The target was a RES family NAD+ phosphorylase from Streptomyces, or possibly one domain of it, and the binder was a 112-residue nanobody.

Target sequence: MTSNLPPRDPYELMDFPSVTWEDPQVAFRIHLADNEAAYFGDRGIYRFDAPHWLTGRQRYGTCYLAQSPVGAFLETLGEIRPLAAHLVNERVISELVPSEPFKIADLTDESVVGRYGIFGDLSAGDDYALTQEWGAALQQAGFQGVQYRASHHPQLNETSIALFGPAGVNRDLLKYLKDDGEPEPIYRSLLEEVRDRFDVEVIPAVAW

Starting nanobody sequence: EVQLVESGGGLVQAGGSLRLSCVASGIILDLSINAWYRQPPGNERDWVATIRGRSTNYADSVKGRFTVSRDNAKNTLYLQMNSLEPEDTATYYCWDDLVEIWGQGTLVTVSS

Structure prediction before any mutation:
């Protein structure tokens, strides 16, 4: 088993494979109803959050977006067992497009394997310190986000984007797909799909 | 009501040990990512440790001295703090990512 290495100097990453994420390419975010969809978190607990040593004005926030509603659900709640109904009911889904083109480093590009010290899917492991270091190096190299393989479900075969921006709410970076769009309750059809395809079942409220 | 309640803080001499507890109600801690943060007097809240499933991560300043753990039967998150230093003086908070709430905090004072 060959472990992925820490990132090289950002100057050596400027030619890293990339995609442009731009309108009308839609992405999906499931989030607590009380939170803004365009919230860029900086707590340092998620896979591509800024590493904890990056402080002050240079510390960026990260907003996670999925390629599909199923992808968003699986990334957010797909591993929670048992999945109590209140966790679903407290959340909404937002359908978003970027307000401007973003240059996204593409960790899913097959040409990355065997280059830069990457020997396998960087996002597949549990080493969040490593992925956070890679996110920071790519951000410093000029990329506005990272595209990575979501949830490791072969039948889904989807990517997600970790978008970098100022920490906090940034409504100028993301807009709703629909003209007067707003977050919506998680679709019944989505709940049926995740139950049927991925054995994710929402159960009635659990008394605690 | 969903709540996180920290306890176990107090005054301890440098080199001593303390175990903090965070008892959860209204959620199952094992289902989420939990973290300990601390806020030294007059300073910002700093990350201390995270537990995600069986994975744990620690701030460099506490690595080797602090241990985060959970007791699923008691729905309780723990922070074992050994070899305490005056710089560890802070109010310690637990946090849960699924409901994004904080506890009220428990004060730890480490005297020289």
């Amino acid at each position: 088993m060959t472990s992925n290495l820490p990132p090289r100097d950002p100057y050596e990453l400027m030619d890293f494979p990339s995609v442009t994420w731009e309108d009308p390419q839609v992405a999906f975010r499931i989030h607590l109803a009380d939170n803004e969809a365009a919230y860029f978190g900086d707590r340092g607990i998620y896979r591509f959050d800024a590493p904890h040593w990056l402080t002050g004005r240079q510390r960026y926030g990260t907003c996670y977006l999925a390629q599909s509603p199923v992808g968003a659900f699986l990334e957010t709640l797909g591993e929670i067992r048992p999945l109590a109904a209140h966790l679903v009911n407290e959340r909404v889904i937002s359908e978003l497009v970027p307000s401007e083109p973003f240059k996204i480093a593409d960790l899913t590009d097959e040409s990355v394997v065997g280059r830069y010290g990457i020997f396998g899917d960087l996002s597949a492991g549990d080493d969040y310190a490593l992925t956070q270091e890679w996110g920071a190096a790519l951000q410093q190299a000029g990329f506005q986000g990272v595209q990575y393989r979501a949830s490791h479900h072969p039948q889904l075969n989807e990517t997600s984007i970790a978008l970098f921006g100022p920490a906090g709410v940034n409504r100028d970076l993301l807009k709703y797909l629909k003209d007067d769009g707003e977050p919506e309750p998680i679709y019944r059809s989505l709940l049926e799909e995740v139950r049927d395809r991925f054995d994710v079942e929402v159960i009635p409220a659990v008394a605690w | 009501e969903v709540q996180l309640v920290e306890s176990g803080g107090g005054l301890v001499q440098a080199g001593g040990s303390l175990r903090l507890s965070c008892v959860a109600s209204g959620i199952i801690l094992d289902l989420s990512i939990n973290a300990w943060y601390r806020q030294p007097p007059g300073n910002e809240r700093d990350w201390v440790a995270t537990i995600r499933g069986r994975s744990t991560n620690y701030a460099d300043s506490v690595k080797g001295r602090f241990t985060v753990s959970r007791d699923n039967a008691k729905n309780t998150l723990y922070l074992q703090m050994n070899s305490l230093e005056p710089e560890d003086t802070a109010t310690y908070y637990c946090w849960d990512d699924l409901v994004e709430i904080w506890g009220q905090g428990t004060l730890v004072t480490v005297s020289s």

Residues are numbered sequentially along each chain, without an antibody numbering scheme. The site on the target lay largely in loops, including R43, I45, Y46, E79 to P82 and D126. Helices contributed H86, L87, E90 and Y128, and strands supplied L32 and R91.

All structures and effects on binding described here came from computation, not experiment. Each design was made from the best one so far, called the template, and compared with it.

## Design 1: V99M

In the binder's CDR3, V99 only grazed target L32 and E90. Mutating it to methionine increased predicted affinity, and V99M entered the template. M99 lay against E90, probably because its longer, flexible side chain could reach a surface that valine had left mostly uncovered.

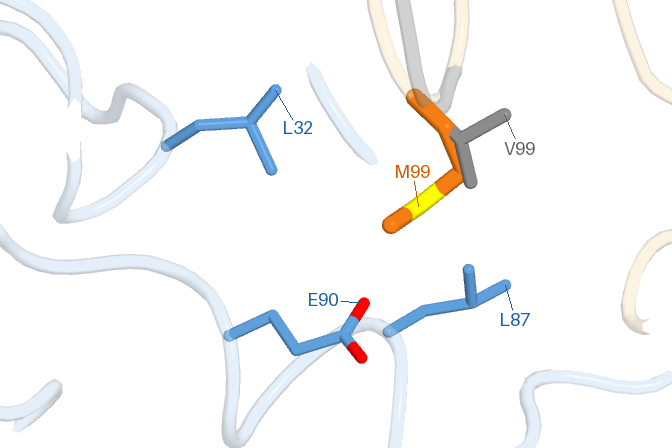
V99M is shown with the old side chain in gray, the new one in orange, and target L32, L87 and E90 in blue. In every panel, a dashed line is a polar contact in that particular model; the text counts only contacts that most of the models share.

## Design 2: L98I

The neighboring binder residue, L98, rested against target I80 and L87, while its backbone formed a hydrogen bond with R91. The L98I design ranked worse and was set aside. Isoleucine kept all of these contacts, so they did not explain the loss. Its branch lies closer to the backbone and may have fitted less comfortably.

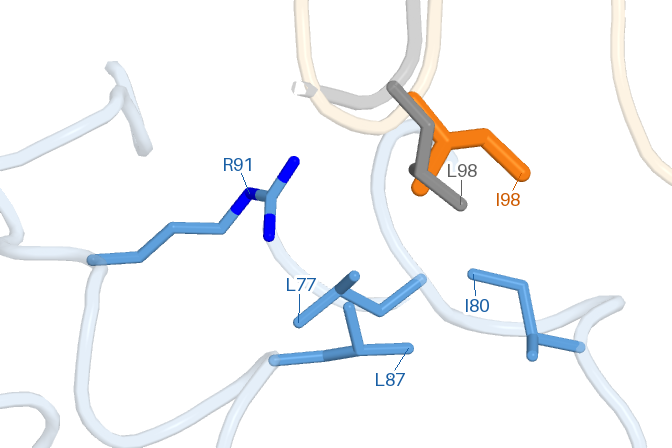
L98I is shown beside target L77, I80, L87 and R91.

## Design 3: L98F

L98F placed an aromatic ring where leucine had met target I80 and L87. This was predicted to be severely damaging, and leucine stayed. F98 preserved the backbone hydrogen bond and both hydrophobic contacts, and also pressed against target L77 and R91. The rigid ring may have crowded the space, a reminder that touching more residues need not mean fitting better.

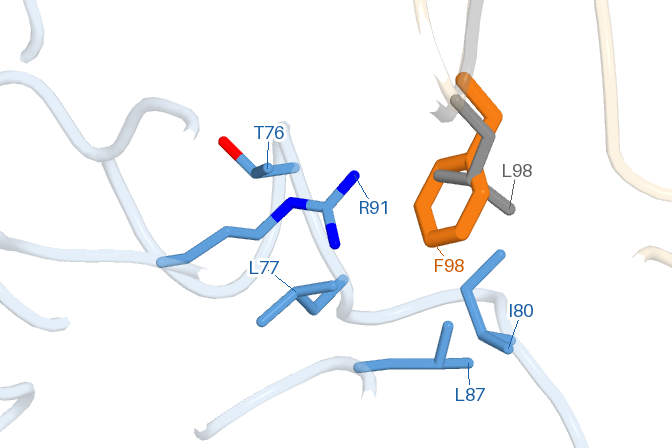
L98F is shown among target T76, L77, I80, L87 and R91.

## Design 4: R52F and E100D

Binder R52, in CDR2, formed a hydrogen bond with the backbone of target D126 and leaned on Y128. E100, in CDR3, touched target L32 and was hydrogen-bonded to N35. With R52F and E100D together, predicted affinity decreased, and neither was kept.

F52 made no lasting contact. The shorter D100 left L32, but retained the bond to N35 and gained a salt bridge with target R43. That gain apparently failed to offset the losses, although the two mutations could not be judged separately.

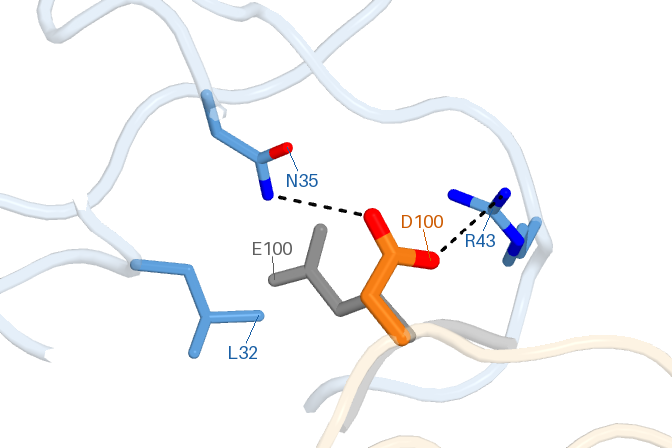
E100D is shown with target L32, N35 and R43.

## Design 5: S55T

S55, in the binder's CDR2, sat at the fringe of the interface and brushed target D126. S55T was predicted to be tolerated but offered no advantage, so serine remained. Threonine touched D126 just as lightly, suggesting that its extra methyl group had little to engage.

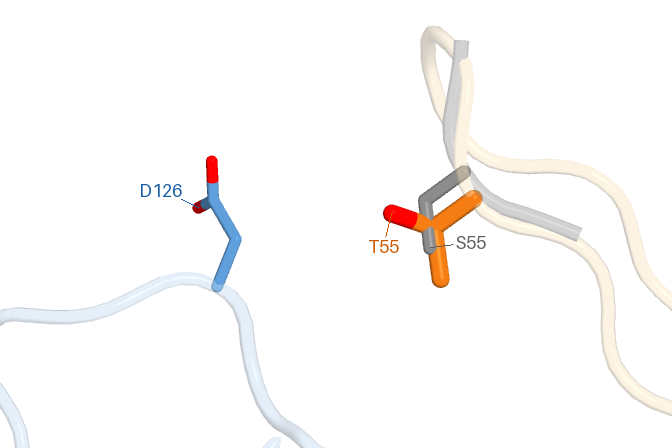
S55T is shown near target D126.

## Design 6: N34Q

N34Q lengthened a binder CDR1 side chain that had no stable contact with the target. Predicted affinity was essentially unchanged, and the template stood. Q34 did not engage the target either, which probably explains the lack of effect.

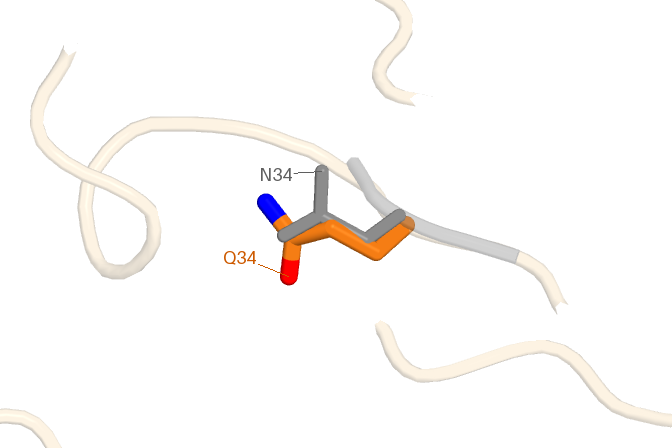
N34Q is shown with no target residue close enough to be drawn.

## Design 7: R52G

R52G removed the binder side chain that reached target D126 and Y128. The design ranked below the template and was dropped. Glycine lost both interactions, and a new contact between binder T50 and target I45 evidently did not compensate. Arginine probably suited this position because it could lie along an aromatic ring while donating a hydrogen bond, a combination that neither glycine nor phenylalanine offers.

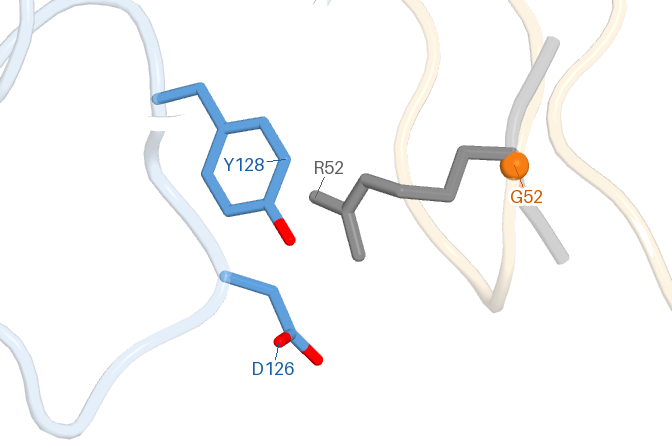
R52G is shown opposite target D126 and Y128.

## Design 8: D97N

D97, in the binder's CDR3, lay against target Y46 and formed a hydrogen bond with it. D97N was predicted to be advantageous and joined V99M in the template.

N97 kept the hydrogen bond, though not the close packing. Elsewhere, the backbone of binder G26 gained a hydrogen bond to target H86, while binder Y37 lost one to the backbone of target R43. A neutral amide may have been cheaper to bury than a carboxylate, but these distant shifts could also have contributed.

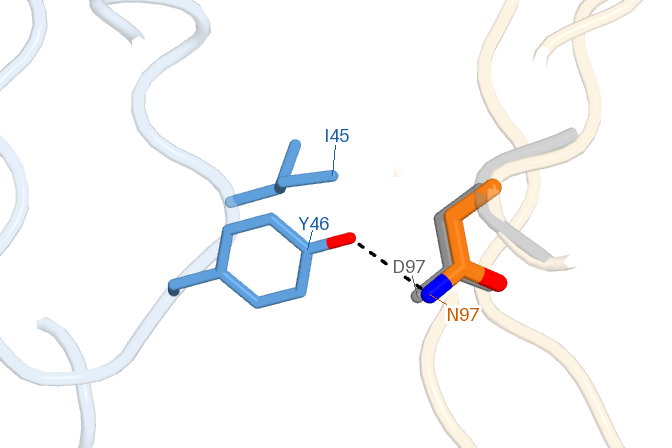
D97N is shown next to target I45 and Y46.

## Design 9: T50I

Binder T50, in CDR2, made only glancing contact with target I45. Predicted affinity fell with T50I, so threonine was retained. I50 did settle against I45, and binder Y37 recovered its bond to the R43 backbone. However, binder R52 lost its hydrogen bond to the backbone of target D126. The added bulk may have disturbed this more valuable neighboring interaction.

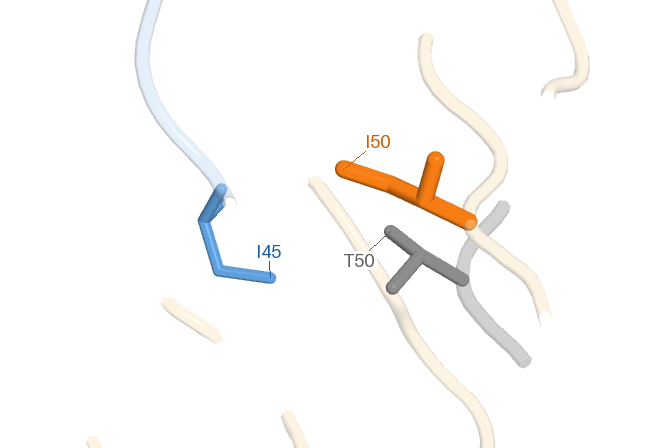
T50I is shown beside target I45.

## Design 10: I33M

In the binder's CDR1, I33 covered target I45 and Y46. Its mutation to methionine was predicted to be damaging and was not carried forward. M33 touched the same pair, and the bond from binder Y37 to the R43 backbone again returned, so the contacts gave no clear explanation. The more rigid isoleucine may simply have matched this surface better.

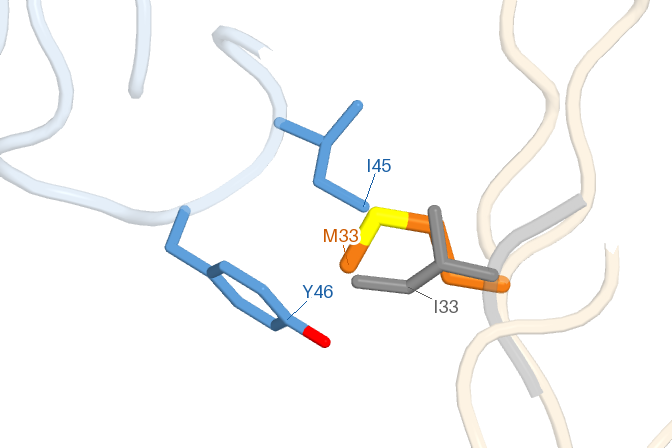
I33M is shown against target I45 and Y46.

## Design 11: I28L and T50G

I28L altered a binder CDR1 residue that rested on target W208, and T50G removed the side chain that skimmed target I45. The pair ranked worse, leaving the template as it was. L28 still met W208, whereas G50 had no persistent contact. Altered packing or a looser CDR2 backbone could have been responsible, but neither mutation was tested alone.

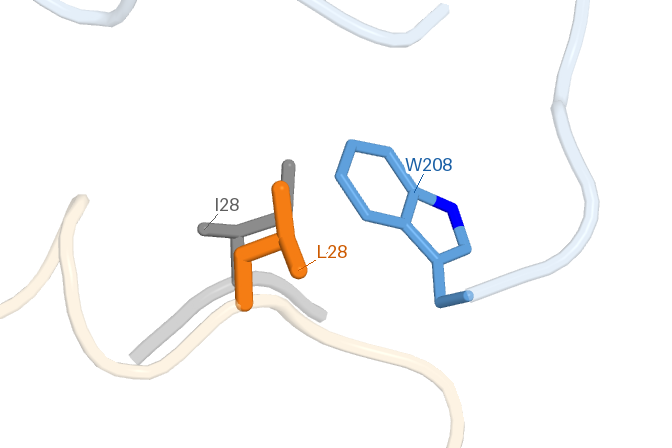
I28L is shown with target W208.

## Design 12: N97F

N97F replaced the binder amide that was hydrogen-bonded to target Y46. Predicted affinity dropped sharply, and asparagine was kept. The complex could not be modelled with confidence, so no contacts could be assigned to F97. A large ring unable to make the hydrogen bond was probably a poor match for a position that had accommodated two small polar residues.

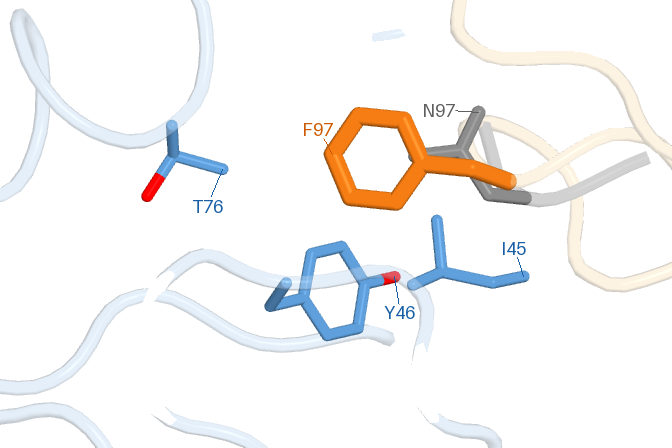
N97F is shown in an uncertain placement near target I45, Y46 and T76.

## Design 13: L31F and L98I

Binder L31, in CDR1, contacted target I80 and R81, while L98 met I80 and L87 and bonded to R91 through its backbone. Combining L31F with L98I increased predicted affinity, and both mutations entered the template.

F31 extended the contact to target E79, I98 preserved leucine's interactions, and binder M99 gained contact with target L32. The broad ring plausibly covered the target loop more fully. L98I alone had ranked worse in an earlier template, but L31F was never tested alone, so the gain may have depended on the combination.

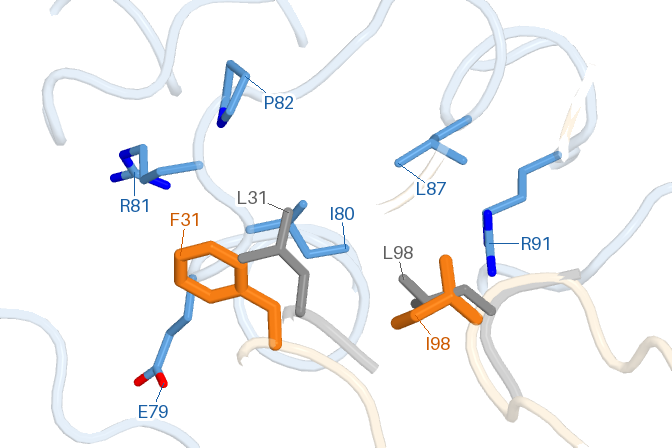
L31F and L98I are shown with target E79, I80, R81, P82, L87 and R91.

## Design 14: F31Y and M99Q

Binder F31 spanned target E79, I80 and R81, and M99 now lay across target L32, L87 and E90. F31Y and M99Q made both positions more polar. The combination was predicted to be damaging and was discarded.

Y31 kept the ring contacts and added a hydrogen bond to the R81 backbone. Q99 formed one with E90 but no longer covered the two leucines. Binder Y37 regained its bond to the R43 backbone, while G26 lost its bond to H86 and I98 parted from L87. The new hydrogen bonds apparently did not repay these losses, though neither mutation could be singled out.

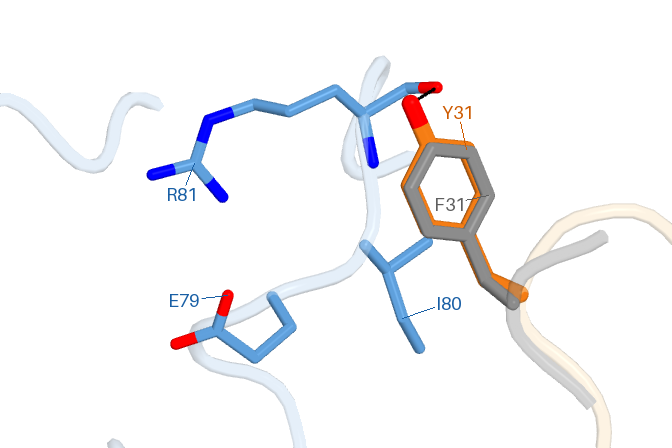
F31Y is shown along target E79, I80 and R81.

## Design 15: F31V and I98R

F31V shrank the binder side chain covering target E79 to R81, and I98R introduced a charge where isoleucine had met I80 and L87. This design ranked far worse, and the template was unchanged.

V31 reached only I80. R98 kept I80 and the backbone bond to R91 but lost L87, and binder M99 came away from L32 and L87. Reduced coverage and a positive charge in a hydrophobic patch near R91 were both plausible causes.

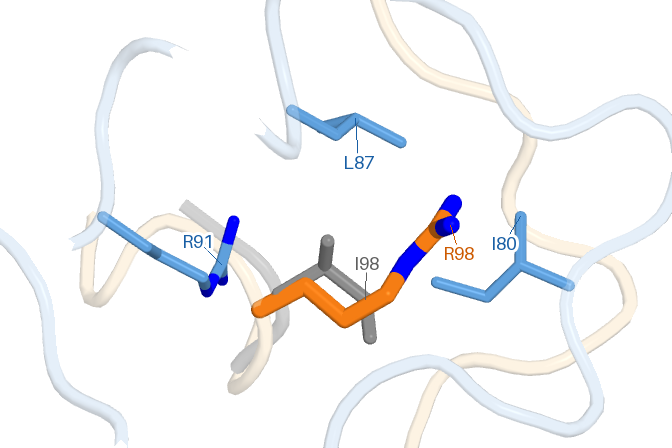
I98R is shown with target I80, L87 and R91.

## What the predictions favored

The best design was design 13, which carried L31F, D97N, L98I and V99M. It ranked far better than the starting nanobody, and its interface was modelled with confidence.

Final nanobody sequence: EVQLVESGGGLVQAGGSLRLSCVASGIILDFSINAWYRQPPGNERDWVATIRGRSTNYADSVKGRFTVSRDNAKNTLYLQMNSLEPEDTATYYCWDNIMEIWGQGTLVTVSS

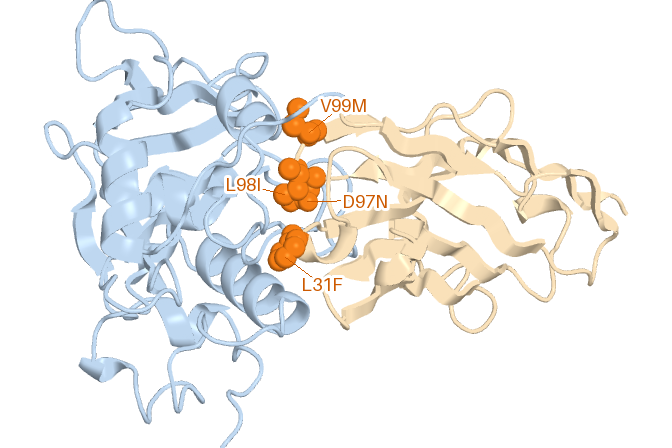
The final complex is shown with the target in pale blue, the binder in pale orange, and the side chains that differ from the start as orange spheres.

The predictions favored nonpolar cover for the target surface formed by L32, I80 and L87. This came from phenylalanine at binder position 31, paired with a medium-sized aliphatic residue at 98, and from a long, flexible methionine at 99. Around target I45 and Y46, they favored isoleucine at 33 and a small, neutral hydrogen-bonding residue at 97. Arginine at 52 was preferred opposite target D126 and Y128, and in the final model it also formed a salt bridge with D126.

Binder W47 against target H52, and W95 against R43 and I45, also supported the interface but were never varied. Conservative mutations at 34 and 55 made little difference. The predictions argued against aromatic rings at 97 or 98, added bulk at 50, and loss of the arginine at 52. They also disfavored combinations that gave up hydrophobic contact at 98 and 99 for polar or charged groups, even when new hydrogen bonds appeared.